Reviewing a nanobody against the PerC family transcriptional regulator from Pectobacteriaceae

The target is a PerC family transcriptional regulator from Pectobacteriaceae, possibly one domain of it. Residues of both proteins are numbered sequentially along the chains shown, not by an antibody scheme.

Target sequence: MIIDEIKLAETLEKKHLWRRAARQWLVVFDQLVDAESRHRAAMRRQICLRRSTSQSVCYSGLNEHHLHAEGWHQ

Starting nanobody: EVQLVESGGGLVQAGGSLRLSCAASGSTRGRIETRWYRQAPGKQRELVASISSGGSTDYVDSVKGRFTISRDNAENTLYLQMNSLKPEDTAVYYCWDFYFGDYANEYWGQGTQVTVSS

Predicted structure:
């Protein structure tokens, strides 16, 4: 049911389970029919994917602010 | 922000009819589904009827053929037409909305009492 899938996706975000949340937003996207809602789900997925990468970076990069100027961080 | 206000409840004899209304204030952008719930004294709140943004409806078995959910999008109002009322339909009826905007939100009305006398 679409409501349960949306709620699950937001719950996974709140738990910082970003990769699982991104997969769940794809499930939501596939069930939505209107373009605006599908776009929002796609953007939520992209945000989760970026946060998954930043979560790894934030743990290893406590000095993130001075690395900002270099523009290279994986 | 969405606010829901129910109206149309009251006292009715068994076999009678009532039409409940639920007026939504604010934007309906992002609305996914709207529902009527009811809660009888001493019982858990139960789903009665639902309508999706695409117009698909569903009902609990005990009200099928007697209750009709509908929506007037121009007036942002949800209706529940209740026919052939029975004493077992006595409850507080609540409307509920679910929105998917910047984040998911659900909203409850305050409830309206329906009492069906035998």
């Amino acid at each position: 049911m679409i409501i349960d899938e949306i709620k699950l996706a937001e719950t996974l975000e709140k738990k910082h389970l970003w990769r699982r949340a991104a997969r769940q937003w794809l499930v939501v996207f596939d069930q939505l029919v209107d373009a605006e809602s599908r776009h929002r789900a796609a953007m939520r997925r992209q945000i989760c994917l970026r946060r998954s990468t930043s979560q790894s970076v934030c743990y290893s990069g406590l000095n993130e602010h001075h690395l900002h100027a270099e523009g290279w961080h994986q | 922000e969405v606010q829901l206000v129910e109206s149309g409840g009251g006292l009715v004899q068994a076999g009678g009819s009532l039409r409940l209304s639920c007026a939504a204030s604010g934007s309906t952008r992002g609305r996914i589904e709207t529902r009527w719930y009811r809660q009888a004294p001493g019982k858990q709140r139960e789903l009665v009827a639902s309508i999706s943004s695409g117009g698909s409806t569903d009902y609990v078995d005990s009200v099928k053929g007697r209750f009709t959910i509908s929506r007037d999008n121009a007036e942002n109002t949800l209706y529940l037409q209740m026919n052939s009322l029975k004493p077992e339909d006595t409850a507080v009826y609540y409307c509920w909305d679910f929105y998917f905007g910047d984040y998911a939100n659900e909203y409850w009305g305050q409830g309206t009492q329906v009492t069906v006398s035998s």

The structures here are computed models, and every reported effect on binding comes from a computed interface score, not an experiment; whether any of these designs really binds is unknown.

The first mutant carried two swaps, E33D in CDR1 and F98W in CDR3. In the starting design, E33 lay against target I3, and F98 filled a greasy patch formed by target I3, I6 and the carbon chain of K7. The pair brought a large predicted loss, and the starting design remained the best design so far. The model no longer placed either new side chain reliably on the target. Tryptophan is bulkier than phenylalanine and may not have fitted the space F98 occupied, but the two swaps were not separated.

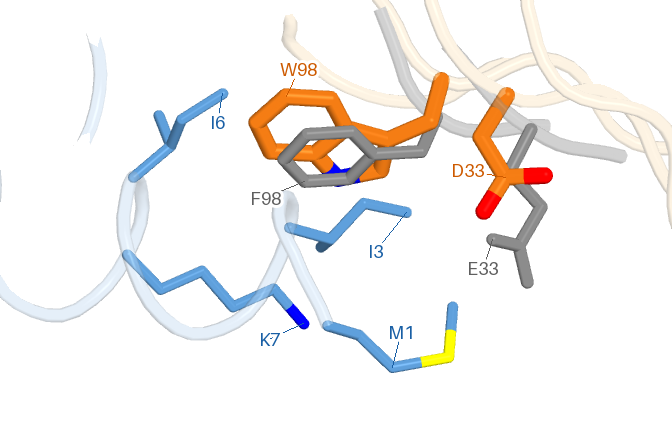
F98W and E33D near target M1, I3, I6 and K7, with the old side chains in gray, the new ones in orange and the target's residues in blue. Each close-up shows one of several predicted models, with close polar atoms joined by dashes; the text counts only contacts that most of the models share.

The next mutant combined G30V in CDR1 with F98I in CDR3. G30 came only marginally near target R40, while F98 held the same patch of I3, I6 and K7. Binding was predicted to weaken greatly, so neither swap was kept. Again the modelled placement was too uncertain to give dependable contacts. Isoleucine is greasy but smaller than phenylalanine and not aromatic, so it may have covered the patch less well; the added bulk at position 30 could also have contributed.

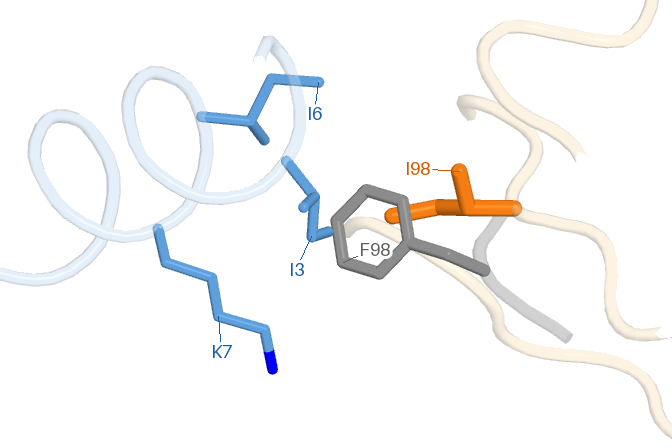
F98I beside target I3, I6 and K7.

R29L and G101L came next. R29, in CDR1, packed against target E36 and formed a salt bridge with it, but also sat near the like-charged target R40. G101, in CDR3, had no side chain to offer and made a backbone hydrogen bond to R40. Together the swaps gave a predicted gain, and both were carried forward. L29 made no lasting contact, and L101 only grazed target E10, R40 and R44. Binder R31 now formed the salt bridge with E36, and I32 packed on target I2 and I6, although W96 lost I3 and the backbone bonds from F100 and D102 disappeared. Removing a positive charge from near R40 may have helped, but the share of each swap is unknown.

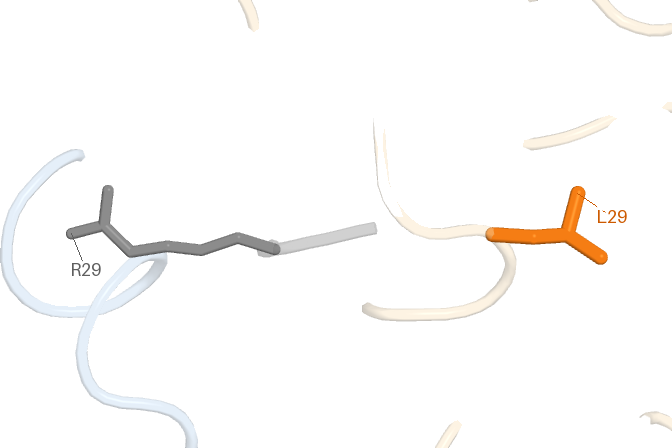
R29L, with the old binder laid onto the new pose and no target residue close enough to be drawn.

The following mutant had a single swap, F100K. F100 was a broad CDR3 contact, packing on target I6, W25, L32, S37, R40 and A41. Replacing it produced a large predicted loss, and the best design so far stood. No trustworthy arrangement of K100 on the target emerged. A charged side chain is poorly suited to a largely greasy pocket, and this one would also have met the like charge of R40.

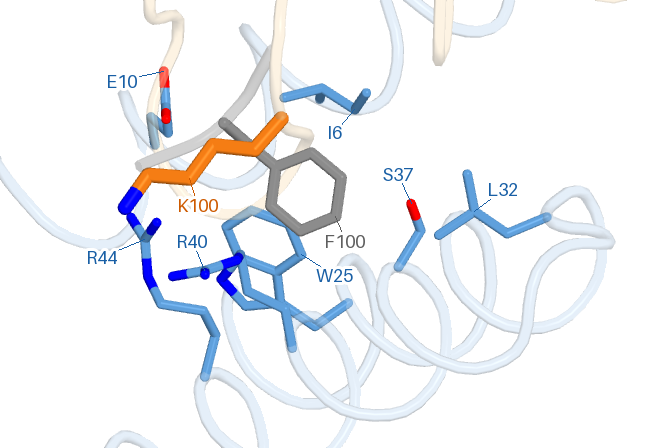
F100K laid onto the earlier design's pose, near target I6, E10, W25, L32, S37, R40 and R44.

E33I was then paired with F100L. E33 still packed on target I3, and F100 still spanned its wide set of neighbors. The predicted loss was large, and both swaps were dropped. I33 kept the contact with I3, but L100 reached only W25, R40 and A41. Binder R31 gained packing on target D34, and I32 gained L32 and S37, while Y99 lost its hydrogen bond and packing at S37 and F98 lost K7. The smaller leucine gave up part of the pocket, a possible reason for the loss, though the swaps came together.

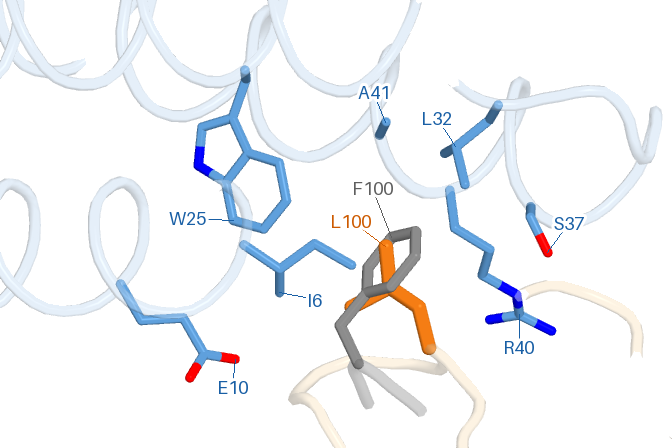
F100L near target I6, E10, W25, L32, S37, R40 and A41.

R31K and L101Q made up the next mutant. R31 packed on target E36 and formed a salt bridge with it; L101 only skimmed E10, R40 and R44. This was another large predicted loss, leaving the best design so far unchanged. K31 preserved the salt bridge and added packing on D34, while Q101 packed on R40 and made a backbone hydrogen bond to R44. D102 and A104 also gained backbone bonds, but Y99 lost S37 and F98 lost K7. Those lost contacts may have mattered, yet the contact changes as a whole do not clearly explain so large a drop.

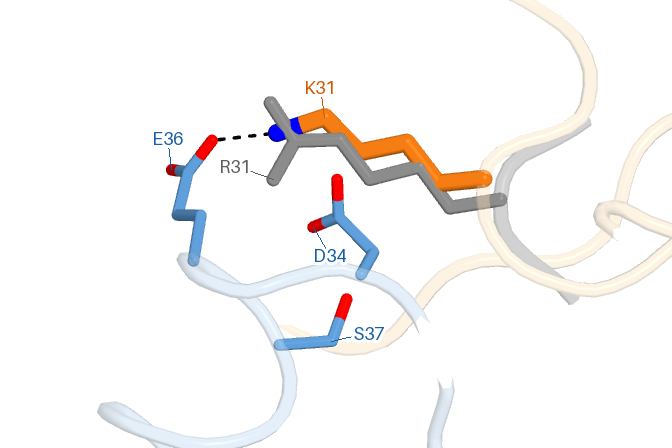
R31K near target D34, E36 and S37.

Four swaps followed at once: R35V, F100M, L101Q and E106M. R35 came only close to target I3, F100 filled its broad pocket, L101 lay lightly near E10, R40 and R44, and E106 formed a salt bridge with K7. The set was predicted to weaken binding greatly and was not kept. None of the four new side chains had a dependable modelled position. Methionine cannot carry the charge that E106 offered K7, which may be part of the reason, but nothing here isolates one swap.

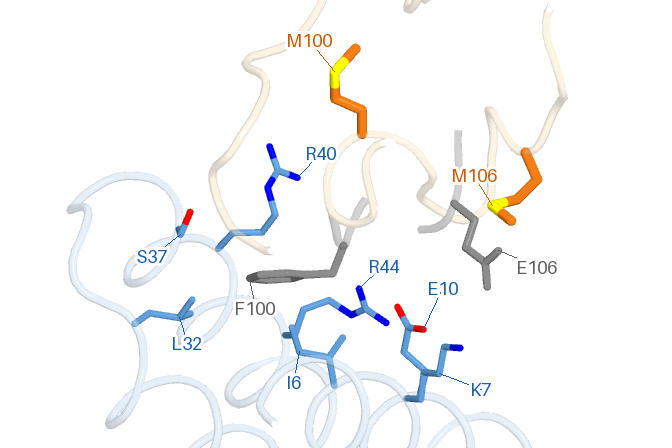
F100M and E106M laid onto the earlier design's pose, near target I6, K7, E10, L32, S37, R40 and R44.

The next mutant joined F100L to Y103D. F100 was still the wide contact described above, and Y103 had no lasting target contact. The result was a large predicted loss, so the best design so far did not change. L100 again packed on W25, R40 and A41 only. D103 came near target E10, placing two negative charges close together, a plausible penalty. R31 gained D34, I32 gained L32 and W96 regained I3, but Y99 lost S37 and F98 lost K7.

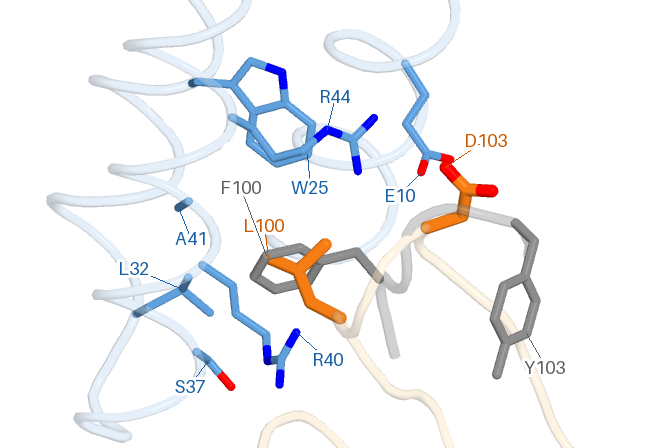
F100L and Y103D near target E10, W25, L32, S37, R40, A41 and R44.

E33I and F100L then returned alongside Y99I and A104S. E33 packed on target I3; Y99 hydrogen-bonded to S37 and packed on S37 and R40; F100 held its broad pocket; A104 made no lasting contact. This time there was a predicted gain, and all four swaps entered the best design so far. I33 kept I3, I99 had no steady contact, and L100 packed on W25 and R40. S104 hydrogen-bonded to K7 and E10, with a backbone bond to E10 as well. R31 packed on D34 and I32 on L32 and S37, while the salt bridges from R31 to E36 and E106 to K7 were lost. Since E33I with F100L alone had fared badly on the same background, Y99I and A104S together appear to have made the difference; the polar contacts of serine may be part of it.

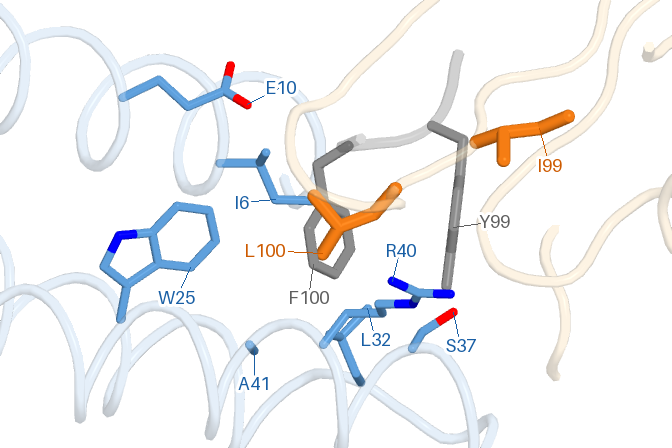
F100L and Y99I near target I6, E10, W25, L32, S37, R40 and A41.

Y103D was next tried alone. In the updated design, Y103 only brushed target E10. The swap caused a large predicted loss and was not carried forward. D103 made no steady contact, and neighboring D102 lost its salt bridge with target R40. Adding a negative charge in the neighborhood of acidic E10 is a likely disadvantage, consistent with the earlier mutant containing this swap.

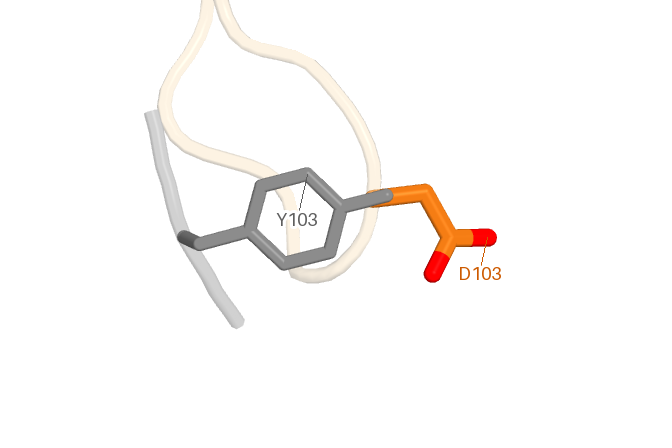
Y103D, with the old binder laid onto the new pose and no target residue close enough to be drawn.

L101K was also tested by itself. L101 packed on target R40. Binding was again predicted to weaken greatly, and L101 stayed. K101 still packed on R40, now setting two positive charges near each other, which probably cost more than the contact returned. R31 recovered its salt bridge with E36 and L100 gained contacts to R40 and A41, but D102 lost its salt bridge with R40, and S104 lost its bond to K7 and its backbone bond to E10.

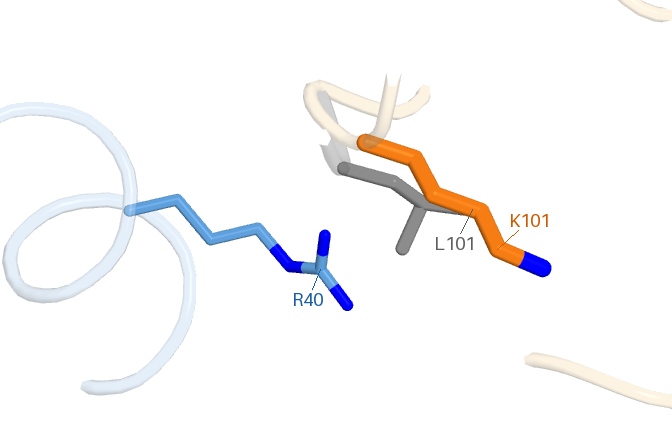
L101K beside target R40.

The next mutant brought R31Y, F98N, L100M and S104I together. R31 packed on target D34 and E36 and formed a salt bridge with D34; F98 covered I3, I6 and K7; L100 packed on W25 and R40; S104 hydrogen-bonded to K7 and E10. The four swaps gave a large predicted loss, and none was kept. The model offered no reliable placement for them. Polar asparagine suits a greasy patch poorly, and tyrosine lacks arginine's positive charge, so either could have contributed.

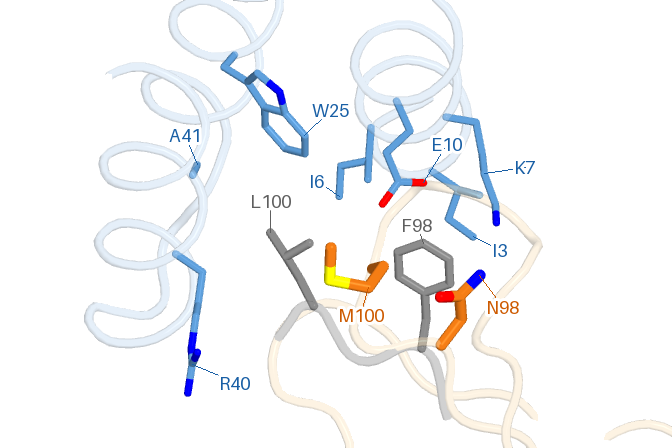
L100M and F98N laid onto the earlier design's pose, near target I3, I6, K7, E10, W25, R40 and A41.

R31H and I33L were then combined in CDR1. R31 served target D34 and E36 as before, and I33 packed on I3. The outcome was a large predicted loss, with the best design so far retained. H31 kept packing on D34 but lost the salt bridge and the contact with E36. L33 still packed on I3, while I32 lost S37. Histidine is shorter than arginine and usually less charged, a fair explanation for the weaker hold on the acidic pair, though I33L may also have played a part.

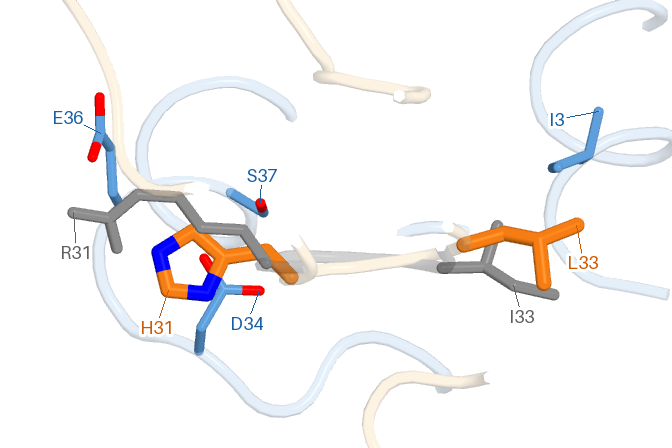
R31H and I33L near target I3, D34, E36 and S37.

Another mutant held I33Y, S56R, L101G and S104A. I33 packed on target I3, S56 in CDR2 had no steady contact, L101 packed on R40, and S104 bonded to K7 and E10. The prediction was a large loss, and the set was left out. Y33 packed on I2 and I3, R56 still touched nothing lastingly, G101 only neared R40 and R44, and A104 kept just the backbone bond to E10. New backbone bonds from L100 and D102, and a salt bridge from E106 to K7, did not offset the loss. Alanine cannot make the side-chain hydrogen bonds of serine, one possible cause among four swaps.

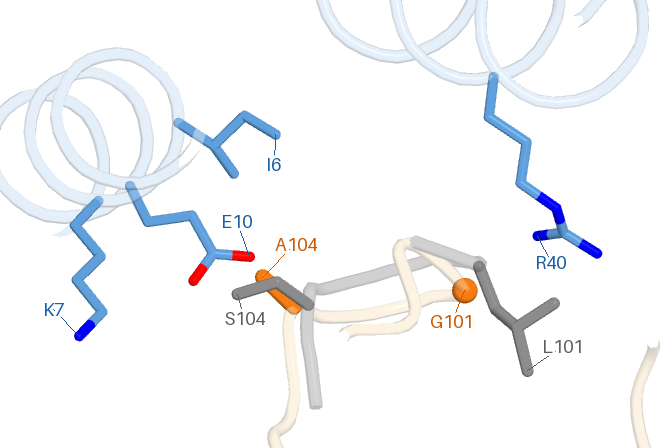
S104A and L101G near target I6, K7, E10 and R40.

N105R was a single swap in CDR3, at a residue with no steady target contact. It gave a predicted gain and was carried forward. R105 made no steady contact either. Nearby, L100 gained packing on target A41 while L101 lost its packing on R40. These small shifts do not explain the improvement.

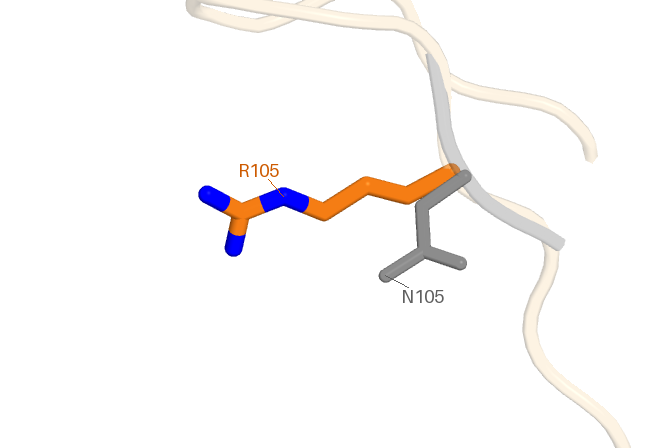
N105R, with no target residue close enough to be drawn.

S53K tested CDR2 alone. S53 lay at the margin of target V33 and D34. The swap left predicted binding essentially unchanged, so it was not adopted. K53 did pack on V33 and D34, and its positive charge suits D34, but the extra contact brought no predicted benefit.

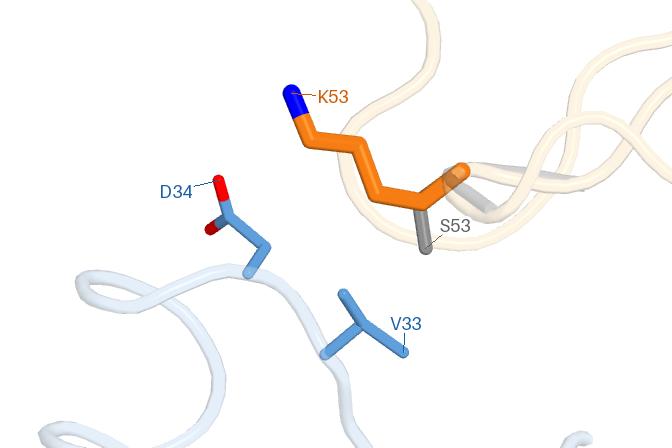
S53K beside target V33 and D34.

L29S, T34S, L101G and S104A formed the next mutant. L29 and T34 had no steady target contact, L101 only approached R40, and S104 bonded to K7 and E10. Binding was predicted to weaken greatly, and the best design so far was unchanged. S29 gained hydrogen bonds to E36 and R40, and S34 made no steady contact. G101 stayed at the edge of R40 and R44, and A104 kept only its backbone bond to E10. R31 lost D34 and E36 altogether, which may have outweighed the new bonds, including those from the backbones of L100 and D102.

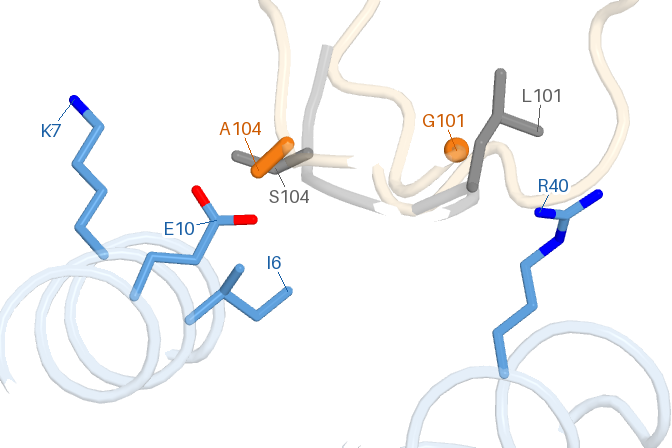
S104A and L101G near target I6, K7, E10 and R40.

The overall best was therefore the N105R mutant, which carries R29L, E33I, Y99I, F100L, G101L, A104S and N105R and shows a large predicted gain over the starting design.

Final nanobody: EVQLVESGGGLVQAGGSLRLSCAASGSTLGRIITRWYRQAPGKQRELVASISSGGSTDYVDSVKGRFTISRDNAENTLYLQMNSLKPEDTAVYYCWDFILLDYSREYWGQGTQVTVSS

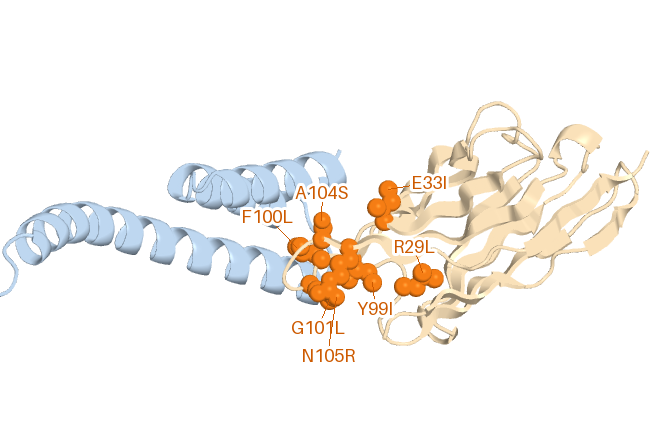
The whole final complex, with the target in pale blue, the binder in pale orange and the side chains that differ from the start as orange spheres.

For this target, the predictions favor a greasy center flanked by well-placed charge and polarity. Binder F98 should stay aromatic and no larger than phenylalanine over target I3, I6 and K7: tryptophan, isoleucine and asparagine all appeared in losing mutants, though always with other swaps. W96 and I33 support it at I3. At position 33, isoleucine is the working choice, but it was never tested alone.

Position 100 needs a greasy side chain against target W25, R40 and A41. Leucine succeeded only alongside E33I, Y99I and A104S, so it should be treated as part of that set; lysine alone was strongly disfavored. Leucine also looks best at position 101, where lysine alone failed near R40, and glutamine and glycine appeared only in losing groups.

Arginine at position 31 suits acidic target D34 and E36; lysine, tyrosine and histidine all came in losing combinations. Serine at 104 offers polar contacts to K7 and E10, while alanine and isoleucine there lost in company. Arginine at 105 is favored for reasons the contacts do not reveal, and lysine at 53 is tolerated without gain. The clearest things to avoid are an acid at 103, near E10, and a lysine at 100 or 101, near R40.